# Designing a nanobody against an OmpR/PhoB-type domain

The target was an OmpR/PhoB-type domain-containing protein from Acidobacteriota.

Target sequence: MPKSYSFGDFTIDLDRGCLVRAGEEVKLRPKVYEALKYLIENNNRLVSKEELIRAIWPASFVTDDSLVQCLVEVRRALGDEAQRCIKTVPRRGYMFIAEVNRVSLPRFDETSPVTLLSRSNQRSYRLP

Starting nanobody, numbered sequentially along the chain: QVQLQESGGGLVQAGGSLRLSCAAAGRTDSIVRVGWFRQAPGKEREFVGTMFRSSGSTYYADSVKGRFIISRDNAKNTVYLQMNSLKPEDTAVYYCAAQVKDAVTGRYYVYWGQGTQVTVSS

Backbone model:
């Protein structure tokens, strides 16, 4: 269970539901945060516009203009005008391409406190 | 272009059932999902539930989950909303909507029906 994702100078704090840069919160609208989180959770895989719209607006019927605006705001927050974090694949979708480090909370193990030490420097990595 | 026509609304007593229909016409092969929304007087339009065309999977608002069931008849290009255990709070104009992907441009559009009134009396 990841507690956060980090990439470059940024962290997604899953418990607080926010983006953090160098210890300071970067304000994002809720849908913008959800778009960024979804792309990070699916990094290095092409994510279509349909998939993003379905994931971010499951209970709303929106046009792709809503998604485009979210991506503009994500890129502004990341300083990603050169698409070093999020690549647009024309007519197909988006892919998060920055290296993502997943930080997991250690599981409490009543029988093995050494487990916490052995996992303190490891990153959780999960591919769907 | 897609045209949607709702039907099946009416007056029903609390605890009763109604089935709404949403008949689709036009470029129906371009529809990616159909959804039901409702608007009570003085309130904003709210989501009820949706069905994705390709998988047939459904997703419902918490307020109707377990009472409302979306189904379809592909031969008739029609999506249904079966409303069971109706409550006065379900009184609203019910709309169907279709999210459509234009195959040529790849752009997404939303088409709405005209709405059908459902009134649940106590």
């Amino acid at each position: 269970m990841p507690k956060s994702y980090s990439f470059g100078d940024f962290t997604i704090d899953l418990d607080r539901g926010c983006l953090v840069r160098a210890g300071e919160e970067v304000k994002l609208r809720p849908k913008v945060y959800e778009a960024l989180k979804y792309l990070i959770e699916n990094n290095n895989r092409l994510v279509s516009k349909e998939e993003l719209i379905r994931a971010i607006w499951p209970a709303s019927f929106v046009t792709d203009d809503s998604l485009v605006q979210c991506l503009v705001e994500v890129r502004r927050a990341l300083g990603d005008e050169a698409q070093r974090c999020i690549k647009t694949v024309p007519r197909r979708g988006y892919m998060f391409i920055a290296e993502v480090n997943r930080v997991s909370l250690p599981r409490f193990d009543e029988t093995s406190p050494v487990t916490l030490l052995s996992r303190s420097n490891q990153r959780s990595y999960r591919l769907p | 272009q897609v045209q949607l026509q709702e039907s099946g609304g009416g007056l029903v007593q609390a605890g009763g059932s109604l089935r709404l229909s949403c008949a689709a016409a036009g470029r129906t092969d371009s529809i990616v999902r159909v959804g039901w929304f409702r608007q009570a007087p003085g309130k904003e339009r709210e989501f009820v539930g949706t069905m994705f065309r390709s998988s047939g999977s459904t997703y419902y608002a918490d307020s109707v989950k377990g009472r409302f069931i979306i189904s379809r008849d592909n031969a008739k290009n029609t999506v249904y909303l079966q409303m069971n255990s109706l409550k006065p709070e379900d009184t609203a104009v019910y709309y169907c909507a279709a999210q459509v992907k234009d195959a040529v441009t790849g752009r997404y559009y939303v088409y709405w029906g005209q709405g059908t009134q459902v009134t649940v009396s106590s």

All structures and binding effects described here were predicted by computer, not measured.

## Positions in CDR3 and CDR2

The first mutant was V104->Y, and its predicted engagement of the target persisted essentially unchanged. The CDR3 valine only grazed target R91, and the tyrosine found no lasting partner, so the starting nanobody remained the working design.

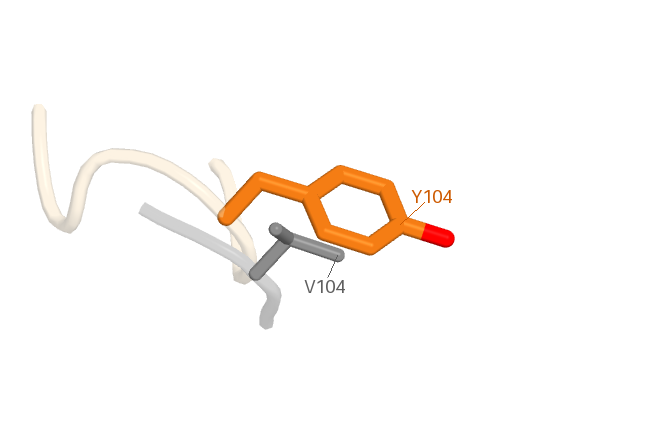
Binder V104->Y, with no target residue near enough to draw; close-ups show the old side chain in gray, the new one in orange and target residues in blue. Here and below, any dashes link polar atoms that lie close in one sampled model; the description keeps to bonds found in a majority of the models.

Engineered into the working design, A97->M sharply loosened predicted binding. This CDR3 alanine rested against target F61, and with methionine the nanobody could not be placed reliably on the target. The longer side chain probably took up space that the ring needed.

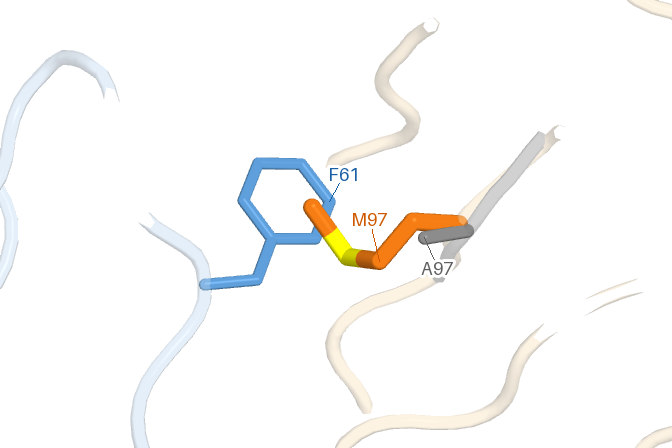
Binder A97->M laid onto the earlier design's pose, with target F61.

With S55->D introduced, predicted affinity rose substantially. The CDR2 serine had made no consistent contact, whereas the aspartate formed a salt bridge with R54 on a target helix. Placing a negative charge beside that positive one likely explained the gain, and this mutant became the working design.

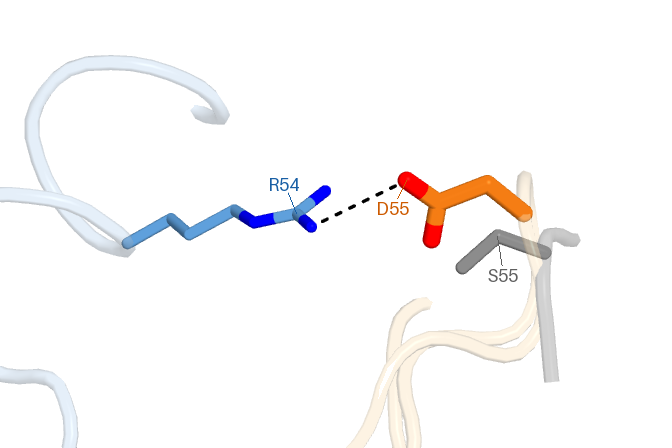
Binder S55->D beside target R54.

V104->Y came up again on this new background and left predicted affinity about where it was. Neither valine nor tyrosine held a contact with the target, and the mutation was set aside.

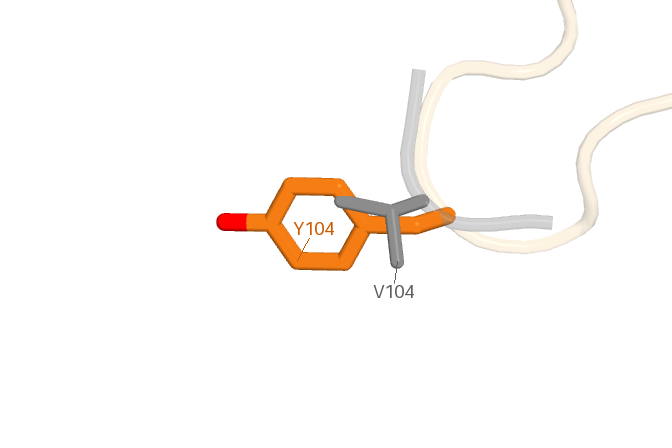
Binder V104->Y, with no target residue close enough to show.

## Around the target's F61 loop

Under G35->V, predicted binding was much worse. The CDR1 glycine just brushed target F61, and the valine mutant had no dependable binding pose. Glycine's lack of a side chain may have been what left room for the ring.

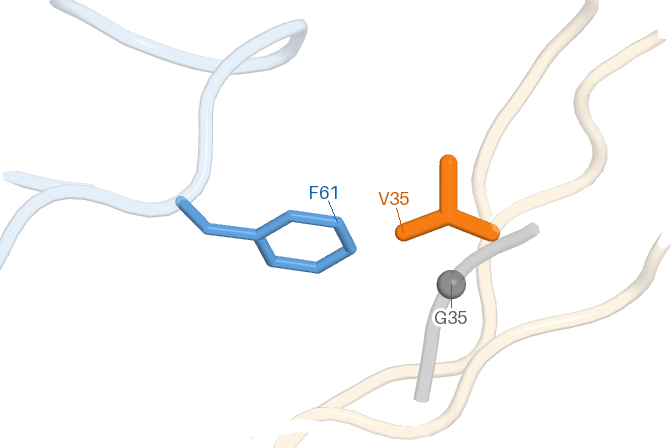
Binder G35->V next to target F61.

Modelled engagement by the A98->W mutant stayed about level. Like the CDR3 alanine it replaced, the tryptophan only skimmed target F61, which suggested that its bulk pointed away from the ring. Binder Y108 lost its hydrogen bond to the backbone of target E50 at no evident cost. The working design kept A98.

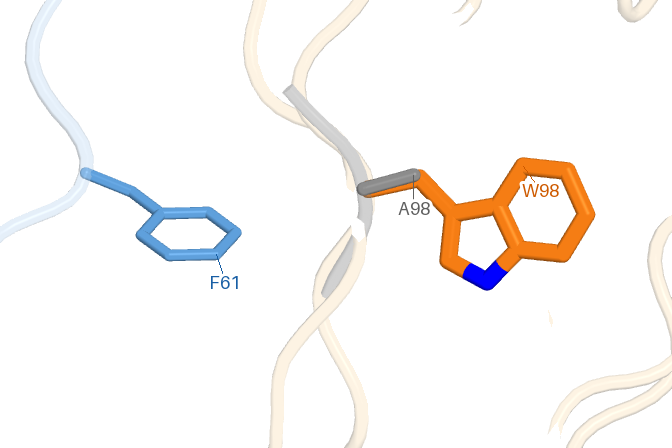
Binder A98->W near target F61.

Added together, V34->R/G35->R greatly weakened predicted binding. Both original CDR1 residues lightly touched target F61, and the double mutant yielded no trustworthy pose. Long, charged side chains seemed a poor match for a snug hydrophobic site. Their effects could not be separated, though valine had already been poorly tolerated at 35.

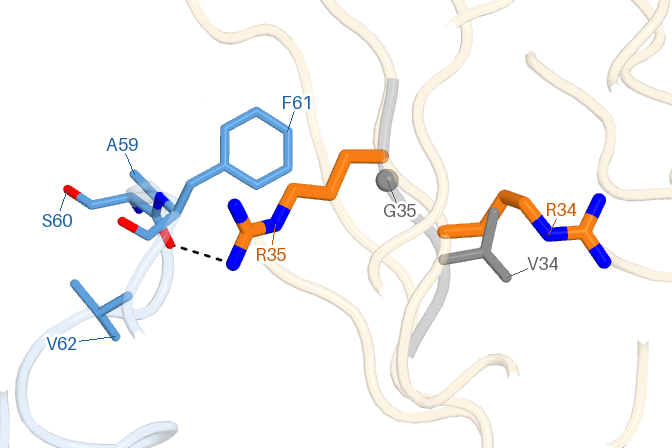
Binder V34->R/G35->R with target A59, S60, F61 and V62.

With R33->K, predicted affinity fell steeply. The CDR1 arginine lay against target F61 and hydrogen-bonded to the backbone of target W57, P58 and S60. Lysine kept these contacts except for the bond to P58, and the backbone of binder Y108 also lost a hydrogen bond to target D64. Since the charge was unchanged, shape probably mattered: arginine's broad guanidinium group can reach more backbone carbonyls at once than lysine's amine.

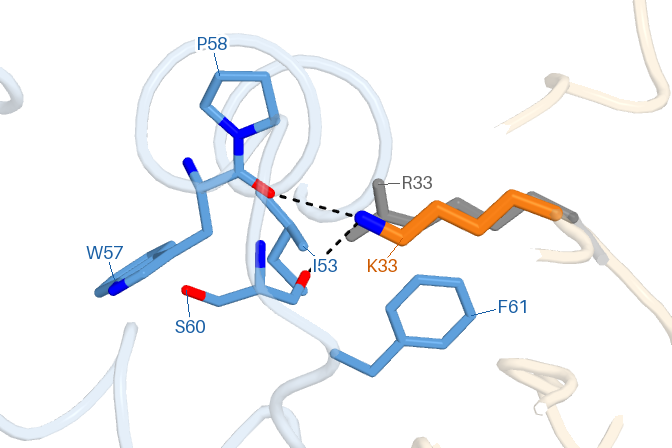
Binder R33->K with target I53, W57, P58, S60 and F61.

## The target's helices and the loop between them

The F52->H/Y108->D pair lowered predicted affinity by a wide margin. In CDR2, F52 had leaned on target R54. In CDR3, Y108 had covered target K49, E50, I53, T63 and D64, with hydrogen bonds to E50 and D64. The mutant had no convincing pose. Aspartate would have removed hydrophobic surface and brought a negative charge near E50 and D64, but the histidine could also have contributed.

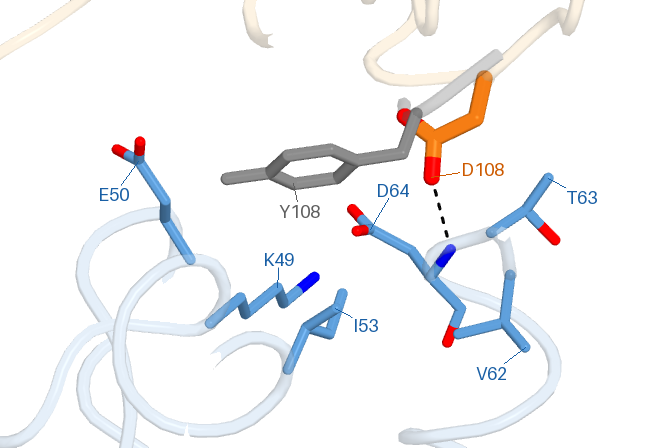
Binder Y108->D with target K49, E50, I53, V62, T63 and D64.

Under T50->Y, modelled binding was far poorer. The compact CDR2 threonine sat against target F61, and the tyrosine mutant could not be positioned with confidence. A second ring here most likely crowded the target's own.

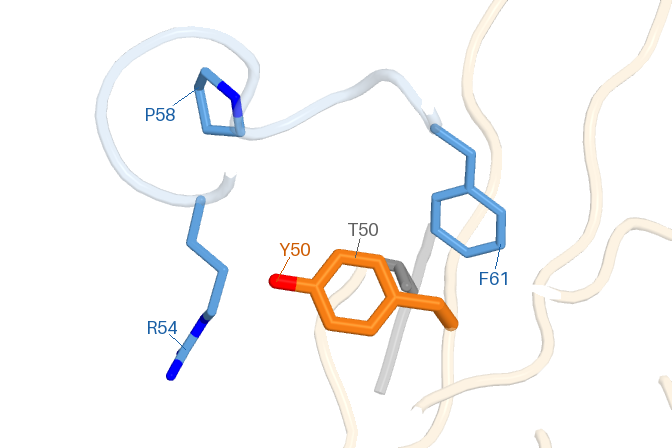
Binder T50->Y with target R54, P58 and F61.

Predicted engagement by the G35->V/G106->S mutant waned markedly. This time V35 did press against target F61, as did binder W112. However, binder T50 lost touch with that ring, R33 lost its bond to the backbone of target W57, and V32 left target E50. In CDR3, S106 gave up the glycine's faint contacts with target K49 and D64. The valine seemed to gain its contact at its neighbors' expense, and since G35->V alone had been very damaging, the serine's share was unclear.

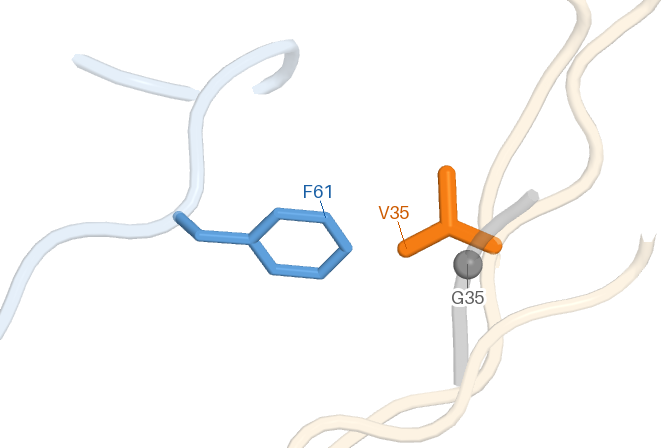
Binder G35->V beside target F61.

Built into the working design, F52->Q loosened predicted binding. Glutamine still lay against target R54, but the salt bridge from binder D55 to that arginine disappeared. A new contact between framework F37 and target S60 did not compensate. The aromatic ring may have helped hold R54 where D55 could reach it.

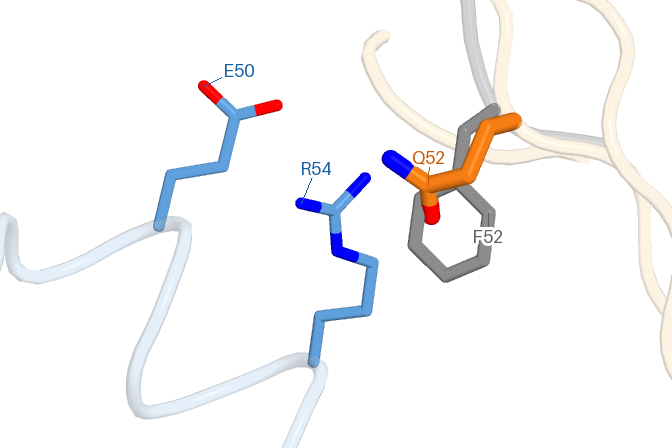
Binder F52->Q with target E50 and R54.

With T50->W, expected affinity dropped heavily. The threonine's contact with target F61 gave way to a complex with no reliable pose. As with tyrosine, the likely problem was too much bulk beside the target's ring.

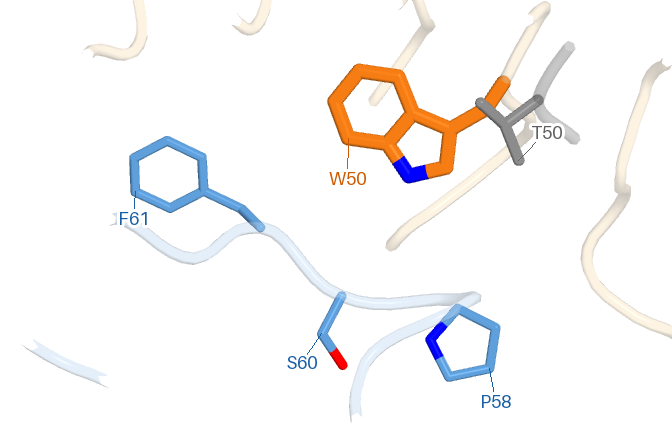
Binder T50->W with target P58, S60 and F61.

F52->W raised predicted affinity. Tryptophan kept the phenylalanine's contact with target R54 and extended to target E50. Nearby, binder S54 gained hydrogen bonds to both residues, and the backbone of binder G106 gained one to target K49. Together with the glutamine result, this suggested that a broad aromatic face suited the helix surface. The mutant became the working design.

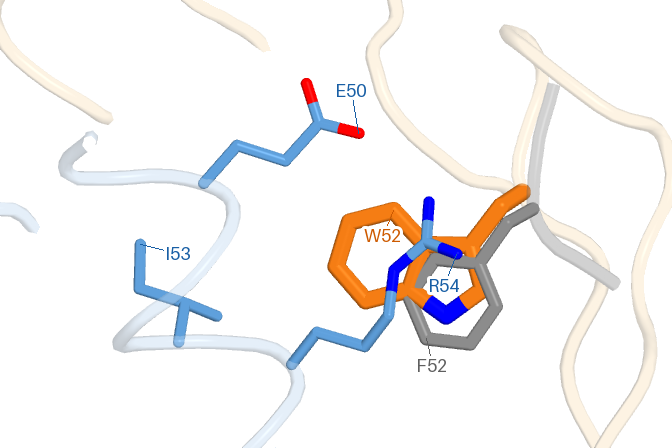
Binder F52->W with target E50, I53 and R54.

Under V104->Y/Y108->I, predicted binding was better, and both mutations were carried forward. Y104 only grazed target R91, as the valine had. I108 preserved the tyrosine's contacts with target K49, I53, T63 and D64, including the backbone-to-backbone hydrogen bond with D64, and its backbone made a further bond to that residue. The smaller hydrophobic side chain may have let CDR3 settle more closely. V104->Y had been neutral on earlier backgrounds, which pointed toward Y108->I, but that mutation was never tried alone.

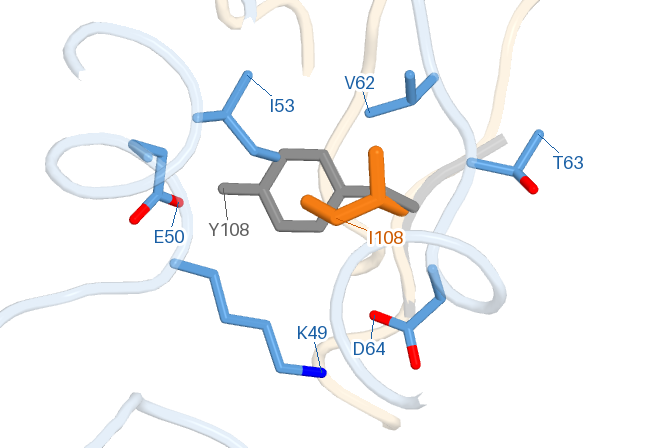
Binder Y108->I with target K49, E50, I53, V62, T63 and D64.

## The whole interface

The best design overall carried F52->W/S55->D/V104->Y/Y108->I. It had a confidently modelled interface and was predicted to bind far better than the starting nanobody.

Final sequence: QVQLQESGGGLVQAGGSLRLSCAAAGRTDSIVRVGWFRQAPGKEREFVGTMWRSDGSTYYADSVKGRFIISRDNAKNTVYLQMNSLKPEDTAVYYCAAQVKDAYTGRIYVYWGQGTQVTVSS

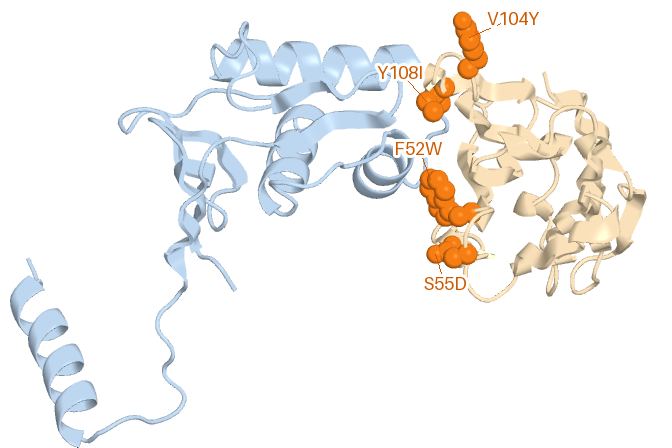
The final complex, with the target in pale blue, the binder in pale orange and side chains that differ from the start as orange spheres.

The predictions favored a close-fitting pocket for target F61, lined by binder R33, F37, T50, A97, Q99 and V110. They preferred glycine at 35, threonine at 50 and alanine at 97, where every larger replacement fared much worse. At 33 they favored arginine, bonded to the target loop's backbone, over even lysine. Binder F47 and Y59 covered the neighboring target A59 and P58.

At target R54, the models favored a large aromatic at binder 52 and a negative charge at 55, supported by hydrogen bonds from S54 and S57. Near target D64 and D65, the best design retained the salt bridges of binder R107, though that position was never varied. Beside it, a hydrophobic residue at 108 covered target I53 and T63 while its backbone bonded to D64.

Binder positions 98 and 104 accepted large aromatics with little predicted effect. The changes to avoid were added bulk around target F61, loss of the arginine at 33, a polar replacement for the ring at 52 and, less certainly, an acid at 108.